# Nanobody variants against a Brevundimonas protein-disulfide isomerase

The starting design is a 122-residue nanobody that sits with all three CDR loops on a mostly helical surface of a protein-disulfide isomerase from Brevundimonas.

Target sequence: MRVAGLATLTALAVLALGQPALAQQAVRPAPPPMAAPERVLAVDPADRTLGREDAPVTLTAYLSTVCSHCATWHEADFPEIKRRLIDTGQVRVVWRDLPTNPPELALAGAVLARCAAPEHYDDALGALFRGQATYLQSGNVDGWLISAATAAELPLDQAQACVSDDARYAEIETRARQASSLGVRSTPTLFLDGVVTSARTADEIEAAIAGQPRPAPPSAD

Starting nanobody: QVQLVESGGGVVQPGRSLRLSCAASGFTLIFYRVGWYRQAPGKQRELVASINPSERKINYADSVKGRFTISRDNSKNTMYLQMNSLKPEDTAVYYCATRSPGNRNPDGYPHWGQGTQVTVSS

Predicted starting complex, target first:
């Protein structure tokens, strides 16, 4: 019976009495079912990133390859963010997928970009955004994907094999469902060190960073 | 905007050959899964041959294996079905079909051509 998992709630109440209100958690008894932000936003080996691994600030960007606002942000704002904040070692970006409508195309773009070697992922992503309006308004999905493969130096036969792999689509969908558990329902959605932000430009992101108290180290000293 | 146009059907004697073509417009075939289907009078549509681009796997119906060959020419955005040693039971309307790379619908191919008639008469 599913109440067996909820009967753990009665054990949870007992465990809450036995749980150290101190060292294990700076927080109260059992975290809510959506206390997942740290878990979902934790950097994963499957993530594509840009910037130093030890940068003091992590910018997590949930984007969709078919989202026009994402294309605008990536073309208009991201270059300055990269130059001022990422290339200088202050920020690393972690790219996440949240497929928007139409989901077939959003998924195909996301998979194509992740087919590229990690050092060329940003070339593929950039090409998908640059070509978005032209290719997708004309229904030229393959031209769109070819342009991204070309930009990422991904041989066409490898792109073809990778994009045809159903397991890669399932992985993206699973990770997108995890983002939905955080209430991420639109793109672009940005997080600075796990806190959602409306900042978009380099100036706004820099100001948001300066205005945040620095969290305790993620590894807890 | 996705269009598939079959051609190359006709009336032939048993033992002869035909080559069907399927020209795609509004997209390229590079990332699409593609197949040929046929429908004989009074029967359900059946898969004849398909090609999975990712593994280059080619599947044939048992009734055509060894006689039919599916192929593709990406430079012409065209798929082919070479039909050798034709038999009267090969008489049907032949359709090409495609499925986009992001379409995860398990029920098959959502894009179809209008079909081309093949008649093998003794």
């Amino acid at each position: 019976m599913r109440v067996a998992g909820l009967a753990t709630l009665t054990a949870l109440a007992v465990l809450a009495l036995g749980q150290p209100a101190l060292a294990q958690q700076a927080v109260r008894p059992a975290p809510p079912p959506m206390a997942a932000p740290e878990r979902v936003l934790a950097v994963d080996p499957a993530d594509r990133t840009l910037g130093r691994e030890d940068a003091p600030v992590t910018l997590t960007a949930y984007l969709s390859t078919v989202c026009s606002h994402c294309a605008t942000w990536h073309e208009a704002d991201f270059p300055e963010i990269k130059r001022r904040l990422i290339d200088t070692g202050q920020v690393r970006v972690v790219w996440r997928d949240l497929p928007t409508n139409p989901p077939e195309l959003a998924l195909a773009g996301a998979v194509l970009a992740r087919c590229a070697a990690p050092e060329h992922y940003d070339d593929a992503l950039g090409a998908l955004f640059r070509g978005q309006a032209t290719y997708l308004q004309s229904g030229n999905v393959d031209g769109w994907l070819i342009s991204a493969a070309t930009a990422a130096e991904l041989p066409l036969d490898q792109a073809q094999a990778c994009v045809s792999d159903d397991a890669r689509y399932a992985e993206i969908e699973t990770r997108a469902r995890q983002a939905s558990s955080l209430g991420v329902r639109s793109t672009p959605t940005l997080f600075l060190d796990g806190v959602v932000t409306s900042a978009r430009t380099a100036d706004e992101i820099e100001a948001a960073i300066a205005g945040q108290p620095r969290p305790a180290p993620p590894s807890a000293d | 905007q996705v269009q598939l146009v079959e051609s190359g059907g006709g009336v032939v004697q048993p033992g002869r050959s035909l080559r069907l073509s399927c020209a795609a417009s509004g997209f390229t075939l590079i990332f699409y899964r593609v197949g040929w289907y046929r429908q004989a009078p009074g029967k359900q549509r059946e898969l004849v041959a398909s090609i999975n681009p990712s593994e280059r796997k080619i599947n044939y119906a048992d009734s055509v294996k060894g006689r039919f060959t599916i192929s593709r020419d990406n430079s012409k955005n065209t798929m082919y079905l070479q039909m050798n040693s034709l038999k009267p039971e090969d008489t049907a309307v032949y359709y090409c079909a495609t499925r986009s790379p992001g379409n995860r619908n398990p029920d098959g191919y959502p894009h179809w051509g209008q079909g081309t008639q093949v008649t093998v008469s003794s």

Numbering is sequential along each chain, without an antibody scheme. In CDR1, Phe31 lies against the target's Asp142, Leu145, Ile146, Ala159, Gln160 and Val163, while Arg33 forms a salt bridge with target Asp166. Ser54 in CDR2 rests on target Ala161 and Ser164. In CDR3, Pro101 meets target Val163 and Tyr169, and Arg104 pairs with target Glu173.

All structures and binding effects here are computed predictions, not experimental results.

## 1. I30Y/R56S

I30Y/R56S is predicted to strengthen binding and becomes the working design. Tyr30 keeps isoleucine's contacts with target Asp142, Leu156 and Gln160 and adds a hydrogen bond to the Leu156 backbone. Binder Pro53 also gains a backbone hydrogen bond to Gln160. Position 56 has no stable contact either way, so Tyr30 is the likelier contributor, though the edits are not separated.

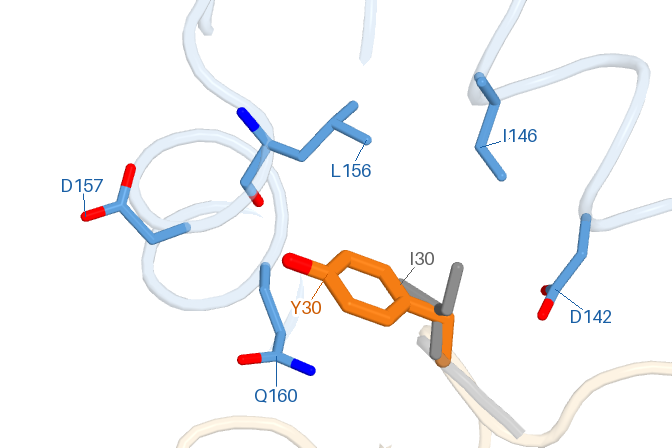
I30Y near target Asp142, Leu156 and Gln160, with the old side chain gray, the new one orange and target residues blue. Here and below, any dashes link polar atoms that lie close in one sampled model; the description keeps to bonds found in a majority of the models.

## 2. F31Y/P101M

With F31Y/P101M, predicted binding is far weaker, and the nanobody cannot be placed reliably. Tyrosine may push a hydroxyl into the largely nonpolar patch that holds Phe31. Replacing rigid Pro101 could also disturb its backbone hydrogen bond to target Tyr169.

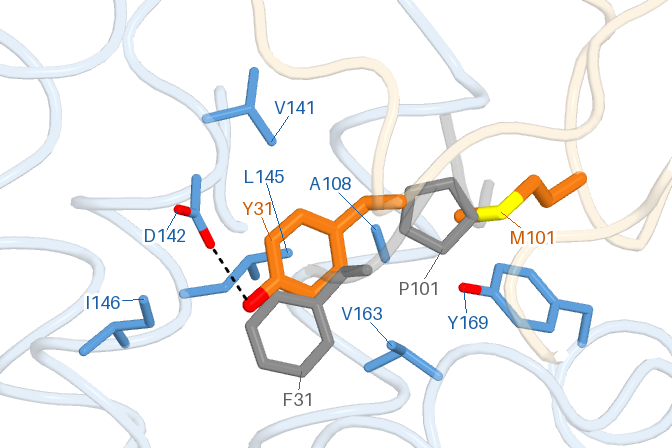
F31Y/P101M with target Ala108, Leu145, Ile146, Val163 and Tyr169.

## 3. S54D

S54D is predicted to be beneficial and is carried forward. In the working design, Ser54 offers only a backbone hydrogen bond to target Ser164. Asp54 keeps it, adds a side-chain hydrogen bond to that serine and lies against target Gln160 and Ala161. A short hydrogen-bond acceptor appears to suit this helix surface.

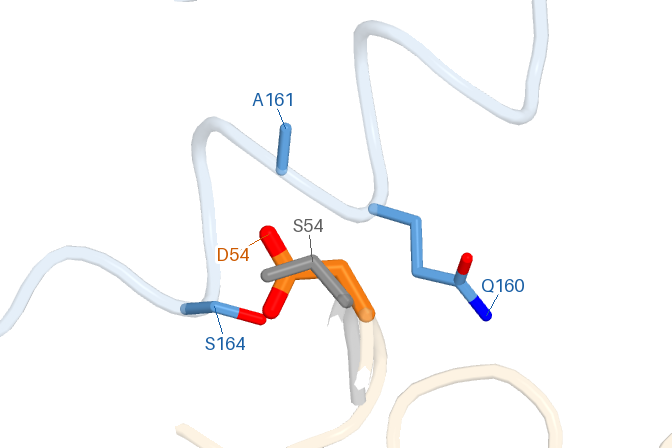
S54D beside target Gln160, Ala161 and Ser164.

## 4. L29F/P101L

The L29F/P101L candidate is a much poorer predicted binder. Phe29 makes a backbone hydrogen bond to target Asp142, which Leu29 only grazes. Position 101 trades target Val163 for Ala108, and binder Asp54 loses a hydrogen bond to Ser164. Removing proline's constraint on CDR3 may alter how the nanobody sits.

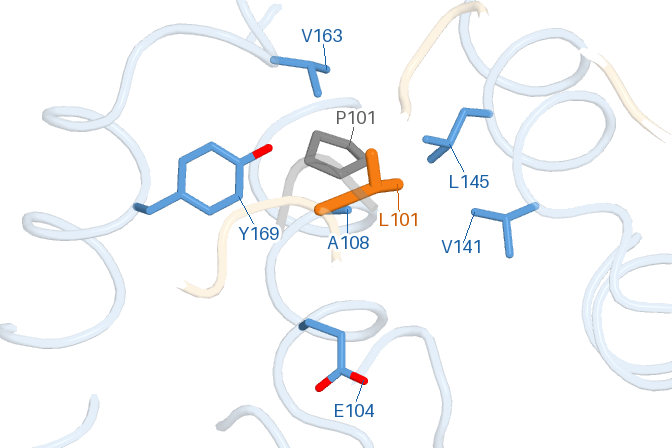
P101L among target Ala108, Val141, Leu145 and Val163.

## 5. L29F/R99Q

L29F/R99Q is superior by the score, and both edits join the working design. Phe29 again bonds through its backbone to target Asp142. Neither arginine nor glutamine at 99 holds a target contact, but binder Pro101 moves from Val163 onto the nonpolar Ala108, Val141 and Leu145. Either edit could be responsible, though the result suggests that P101L is the liability in candidate 4.

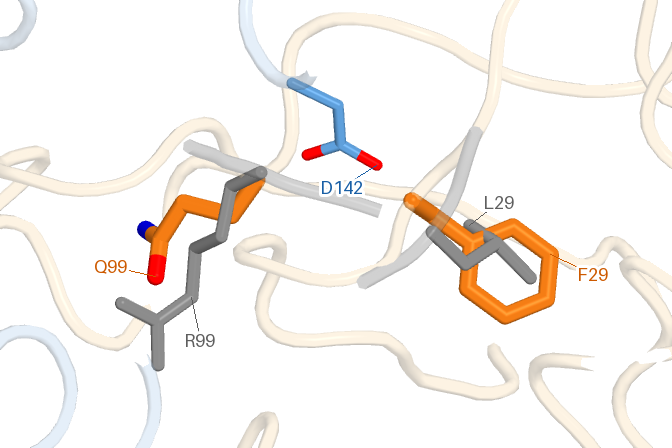
L29F/R99Q with target Asp142.

## 6. F29R/F31H

F29R/F31H is predicted to weaken binding greatly, and no dependable complex emerges. Histidine is smaller and more polar than Phe31, probably a poor match for target Leu145, Ile146 and Val163. Arg29 may also unsettle the CDR1 backbone that bonds to target Asp142.

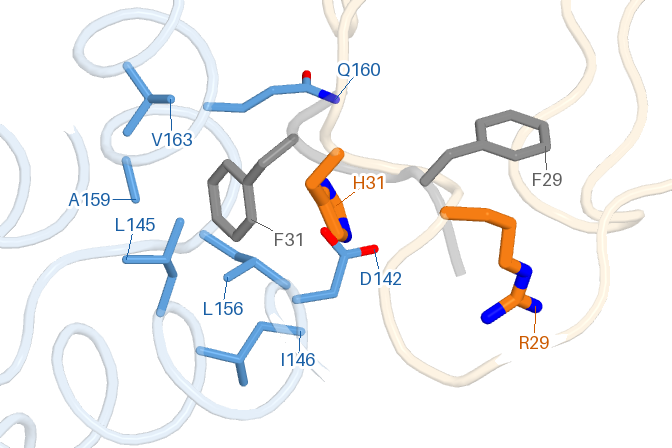
F29R/F31H laid onto the earlier pose, near target Asp142, Leu145 and Ile146.

## 7. F29L/Y32W

Predicted binding is weaker with F29L/Y32W. Leu29 gives up the backbone hydrogen bond to target Asp142. Trp32 stays against target Val141 and replaces tyrosine's packing against Asp142 with a hydrogen bond. Binder Tyr30 gains a bond to the Leu156 backbone, while Pro101 leaves target Ala108. The losses seem to outweigh the new bonds.

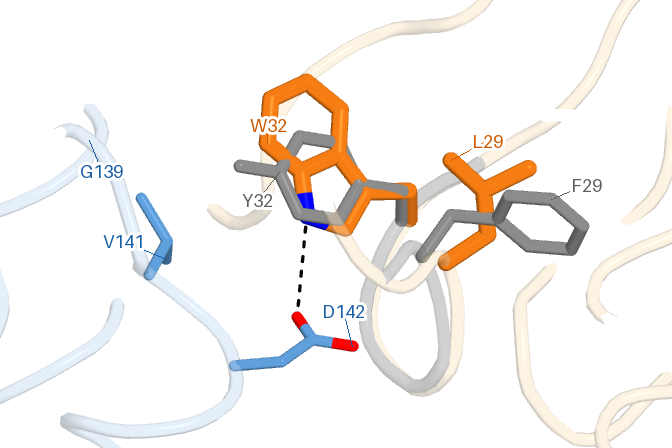
F29L/Y32W beside target Gly139, Val141 and Asp142.

## 8. D54R/S100G

D54R/S100G is predicted to be strongly deleterious, leaving the binding mode uncertain. A long, positive arginine is unlikely to reproduce the fit of Asp54 against target Gln160, Ala161 and Ser164. Ser100 only brushes target Glu104 and Leu105, but glycine there could loosen CDR3.

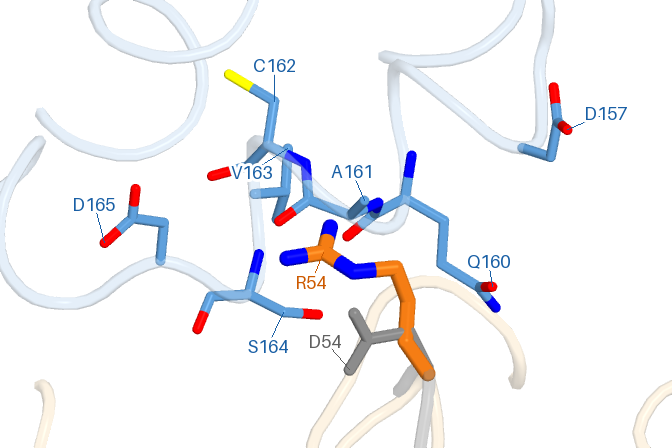
D54R laid onto the earlier pose, near target Gln160, Ala161 and Ser164.

## 9. P53S/N103Y

P53S/N103Y is far inferior by the score. Ser53 loses proline's packing and backbone hydrogen bond with target Gln160, whereas Tyr103 touches target Glu104 as asparagine does. The nanobody shifts, separating its Arg33, Asp54 and Pro101 from target Asp166, Ala161 and Leu145, respectively. Pro53 may help hold CDR2 in shape, although the bulkier Tyr103 could also drive the shift.

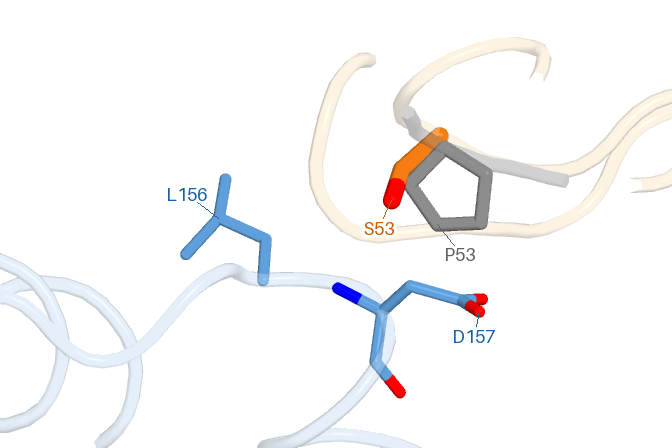
P53S near target Leu156 and Asp157, with the old binder laid onto the new pose.

## 10. F29L/F31L

F29L/F31L gives a poorer predicted binder. Leu31 reaches the same hydrophobic patch as phenylalanine but no longer packs against target Asp142, and Leu29 loses its backbone bond to that residue. Neighboring contacts rearrange, with some gains, but the salt bridge from binder Arg33 to Asp166 breaks and Gln160 is less engaged. Leucine appears to be a partial substitute for the ring at 31.

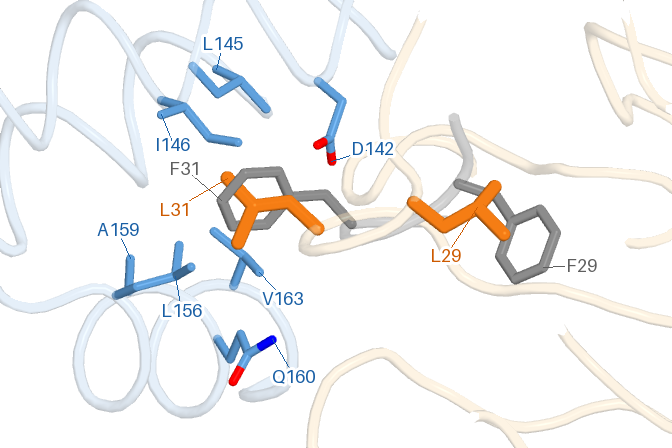
F29L/F31L with target Asp142, Leu145, Ile146 and Val163.

## 11. I58T

I58T is predicted to be neutral and is not kept. Neither side chain at this CDR2 position engages the target steadily. Binder Tyr30 gains a hydrogen bond to the Leu156 backbone, without evident benefit.

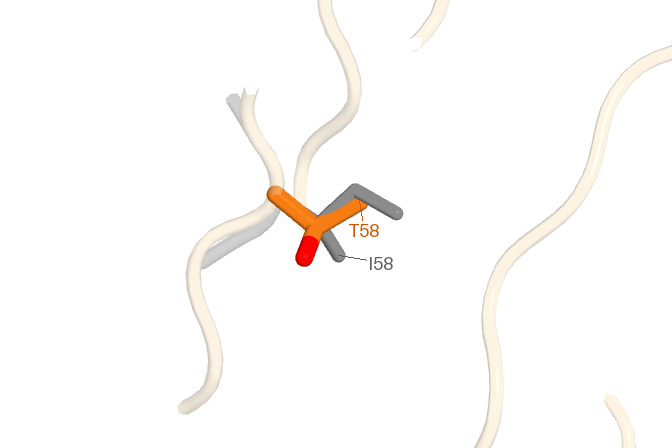
I58T, with no target residue close enough to be drawn.

## 12. F31S

F31S makes predicted binding much weaker, with no trustworthy placement on the target. This single edit isolates Phe31. A small, polar serine presumably cannot cover target Leu145, Ile146, Ala159 and Val163 as the ring does.

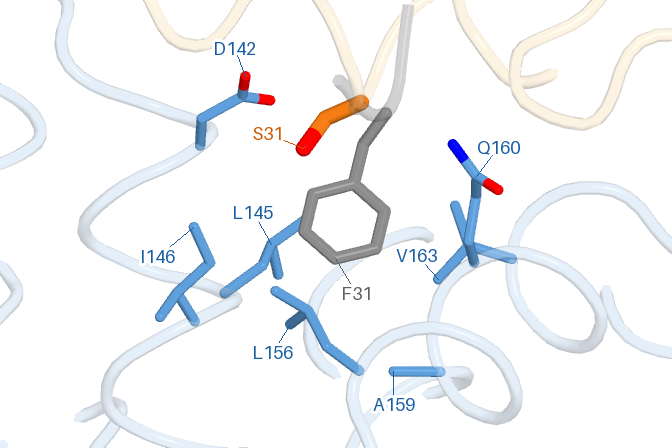
F31S laid onto the earlier pose, among target Leu145, Ile146, Ala159 and Val163.

## 13. F31W/P53L

The F31W/P53L candidate is a far poorer predicted binder, and its position is unresolved. Tryptophan is hydrophobic but may be too large for the space Phe31 fills. Leu53 also removes the proline that meets target Gln160, so the cause is ambiguous.

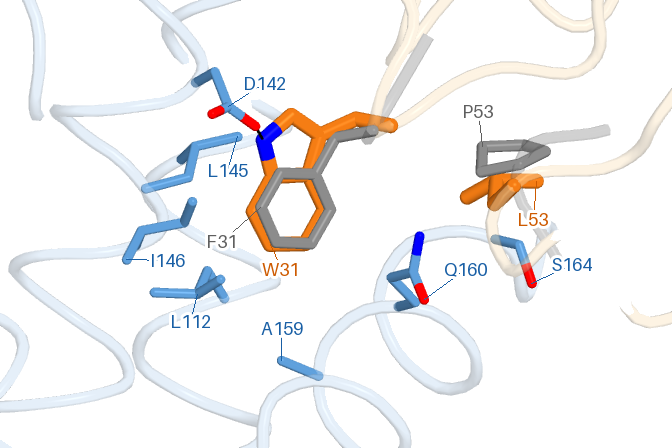
F31W/P53L with target Leu145, Ile146, Gln160 and Ser164.

## 14. F31W/P101D

F31W/P101D is predicted to weaken binding sharply and yields no reliable pose. Besides possible crowding at 31, aspartate brings a charge to where Pro101 meets the nonpolar target residues Ala108, Val141 and Leu145. Either change could account for the loss.

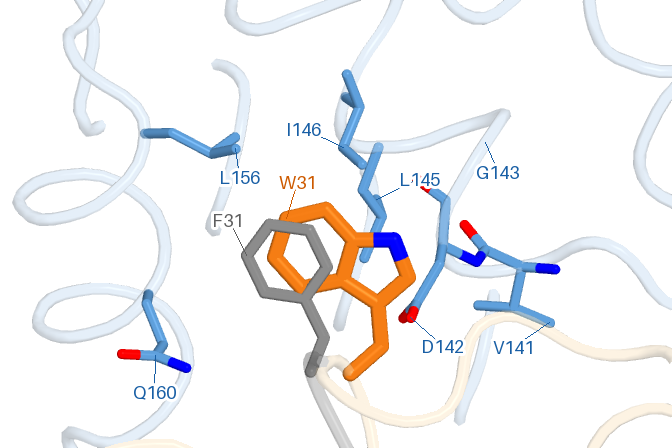
F31W laid onto the earlier pose, near target Asp142, Leu145 and Ile146.

## 15. R33L/P53N

R33L/P53N is predicted to be highly deleterious, and the modelled complex is too uncertain to give contacts. Leucine cannot form the salt bridge that Arg33 makes with target Asp166, and Asn53 may not preserve the turn that lies against target Gln160.

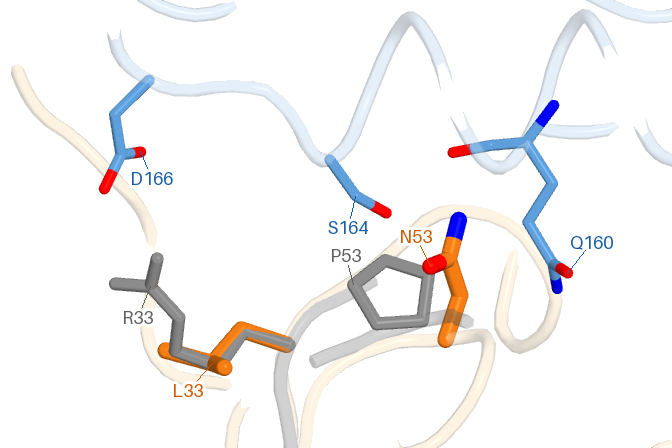
R33L/P53N laid onto the earlier pose, near target Gln160, Ser164 and Asp166.

## 16. S100I

S100I leaves predicted binding about the same and is not carried forward. Where serine makes only glancing contact, Ile100 lies against target Glu104, Leu105 and Val141. Its neighbor Pro101, however, loses target Ala108, Val141 and Leu145, so one patch of packing seems to replace another.

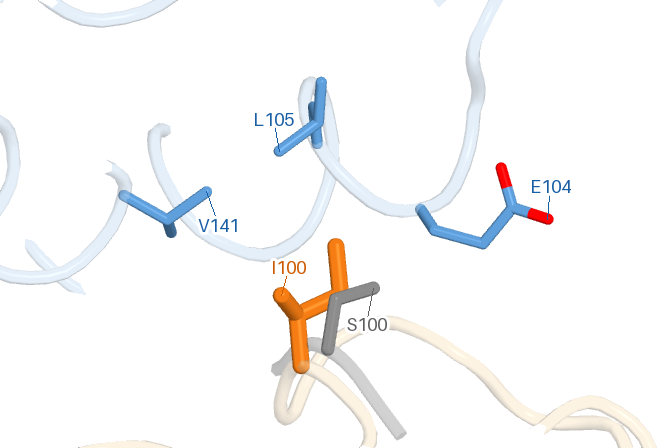
S100I beside target Glu104, Leu105 and Val141.

## 17. Y30L/P110D

Predicted binding is stronger with Y30L/P110D, which becomes the working design. Leu30 retains tyrosine's backbone bonds and packing and also reaches target Ile146. Binder Phe31 gains Leu156, while Pro53 loses target Gln160. Closer hydrophobic packing by CDR1 is a plausible explanation. Position 110 has no lasting contact before or after, but could act indirectly.

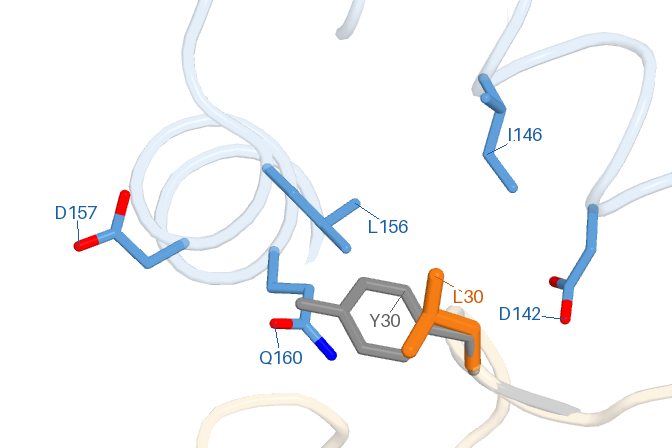
Y30L near target Asp142, Ile146, Leu156 and Gln160.

## The best design and what the target favors

Candidate 17 is the best of the series, a far better predicted binder than the start, with a confidently modelled interface. Relative to the start it carries L29F/I30L/S54D/R56S/R99Q/P110D.

Final nanobody: QVQLVESGGGVVQPGRSLRLSCAASGFTFLFYRVGWYRQAPGKQRELVASINPDESKINYADSVKGRFTISRDNSKNTMYLQMNSLKPEDTAVYYCATQSPGNRNPDGYDHWGQGTQVTVSS

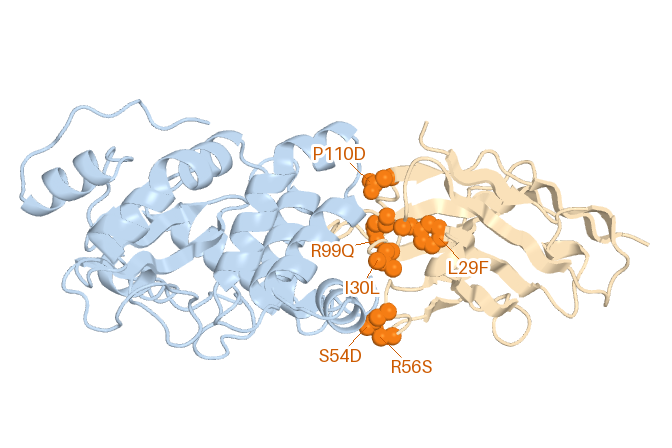
The final complex, with the target pale blue, the binder pale orange and side chains that differ from the start as orange spheres.

The predictions favor a CDR1 built around Phe31, whose ring covers the target's hydrophobic patch at Leu145, Ile146, Leu156, Ala159 and Val163. Nonpolar Leu30 extends that packing, while Thr28 and the backbone of Phe29, Leu30 and Phe31 hydrogen-bond to target Asp142. In CDR2 they favor a short acceptor, Asp54, facing target Ser164. In CDR3, Pro101 rests on target Ala108 and Val141, and Arg104, never varied, supplies a positive charge for target Asp166 and Glu173.

The clearest thing to avoid is a small polar residue at binder position 31. Every candidate that replaces Phe31, Pro53 or Pro101 has weaker predicted binding, as do those that remove Phe29, Arg33 or Asp54. Apart from F31S, however, that evidence comes from paired edits, and Arg33 and Pro53 have no steady target contact in the final model.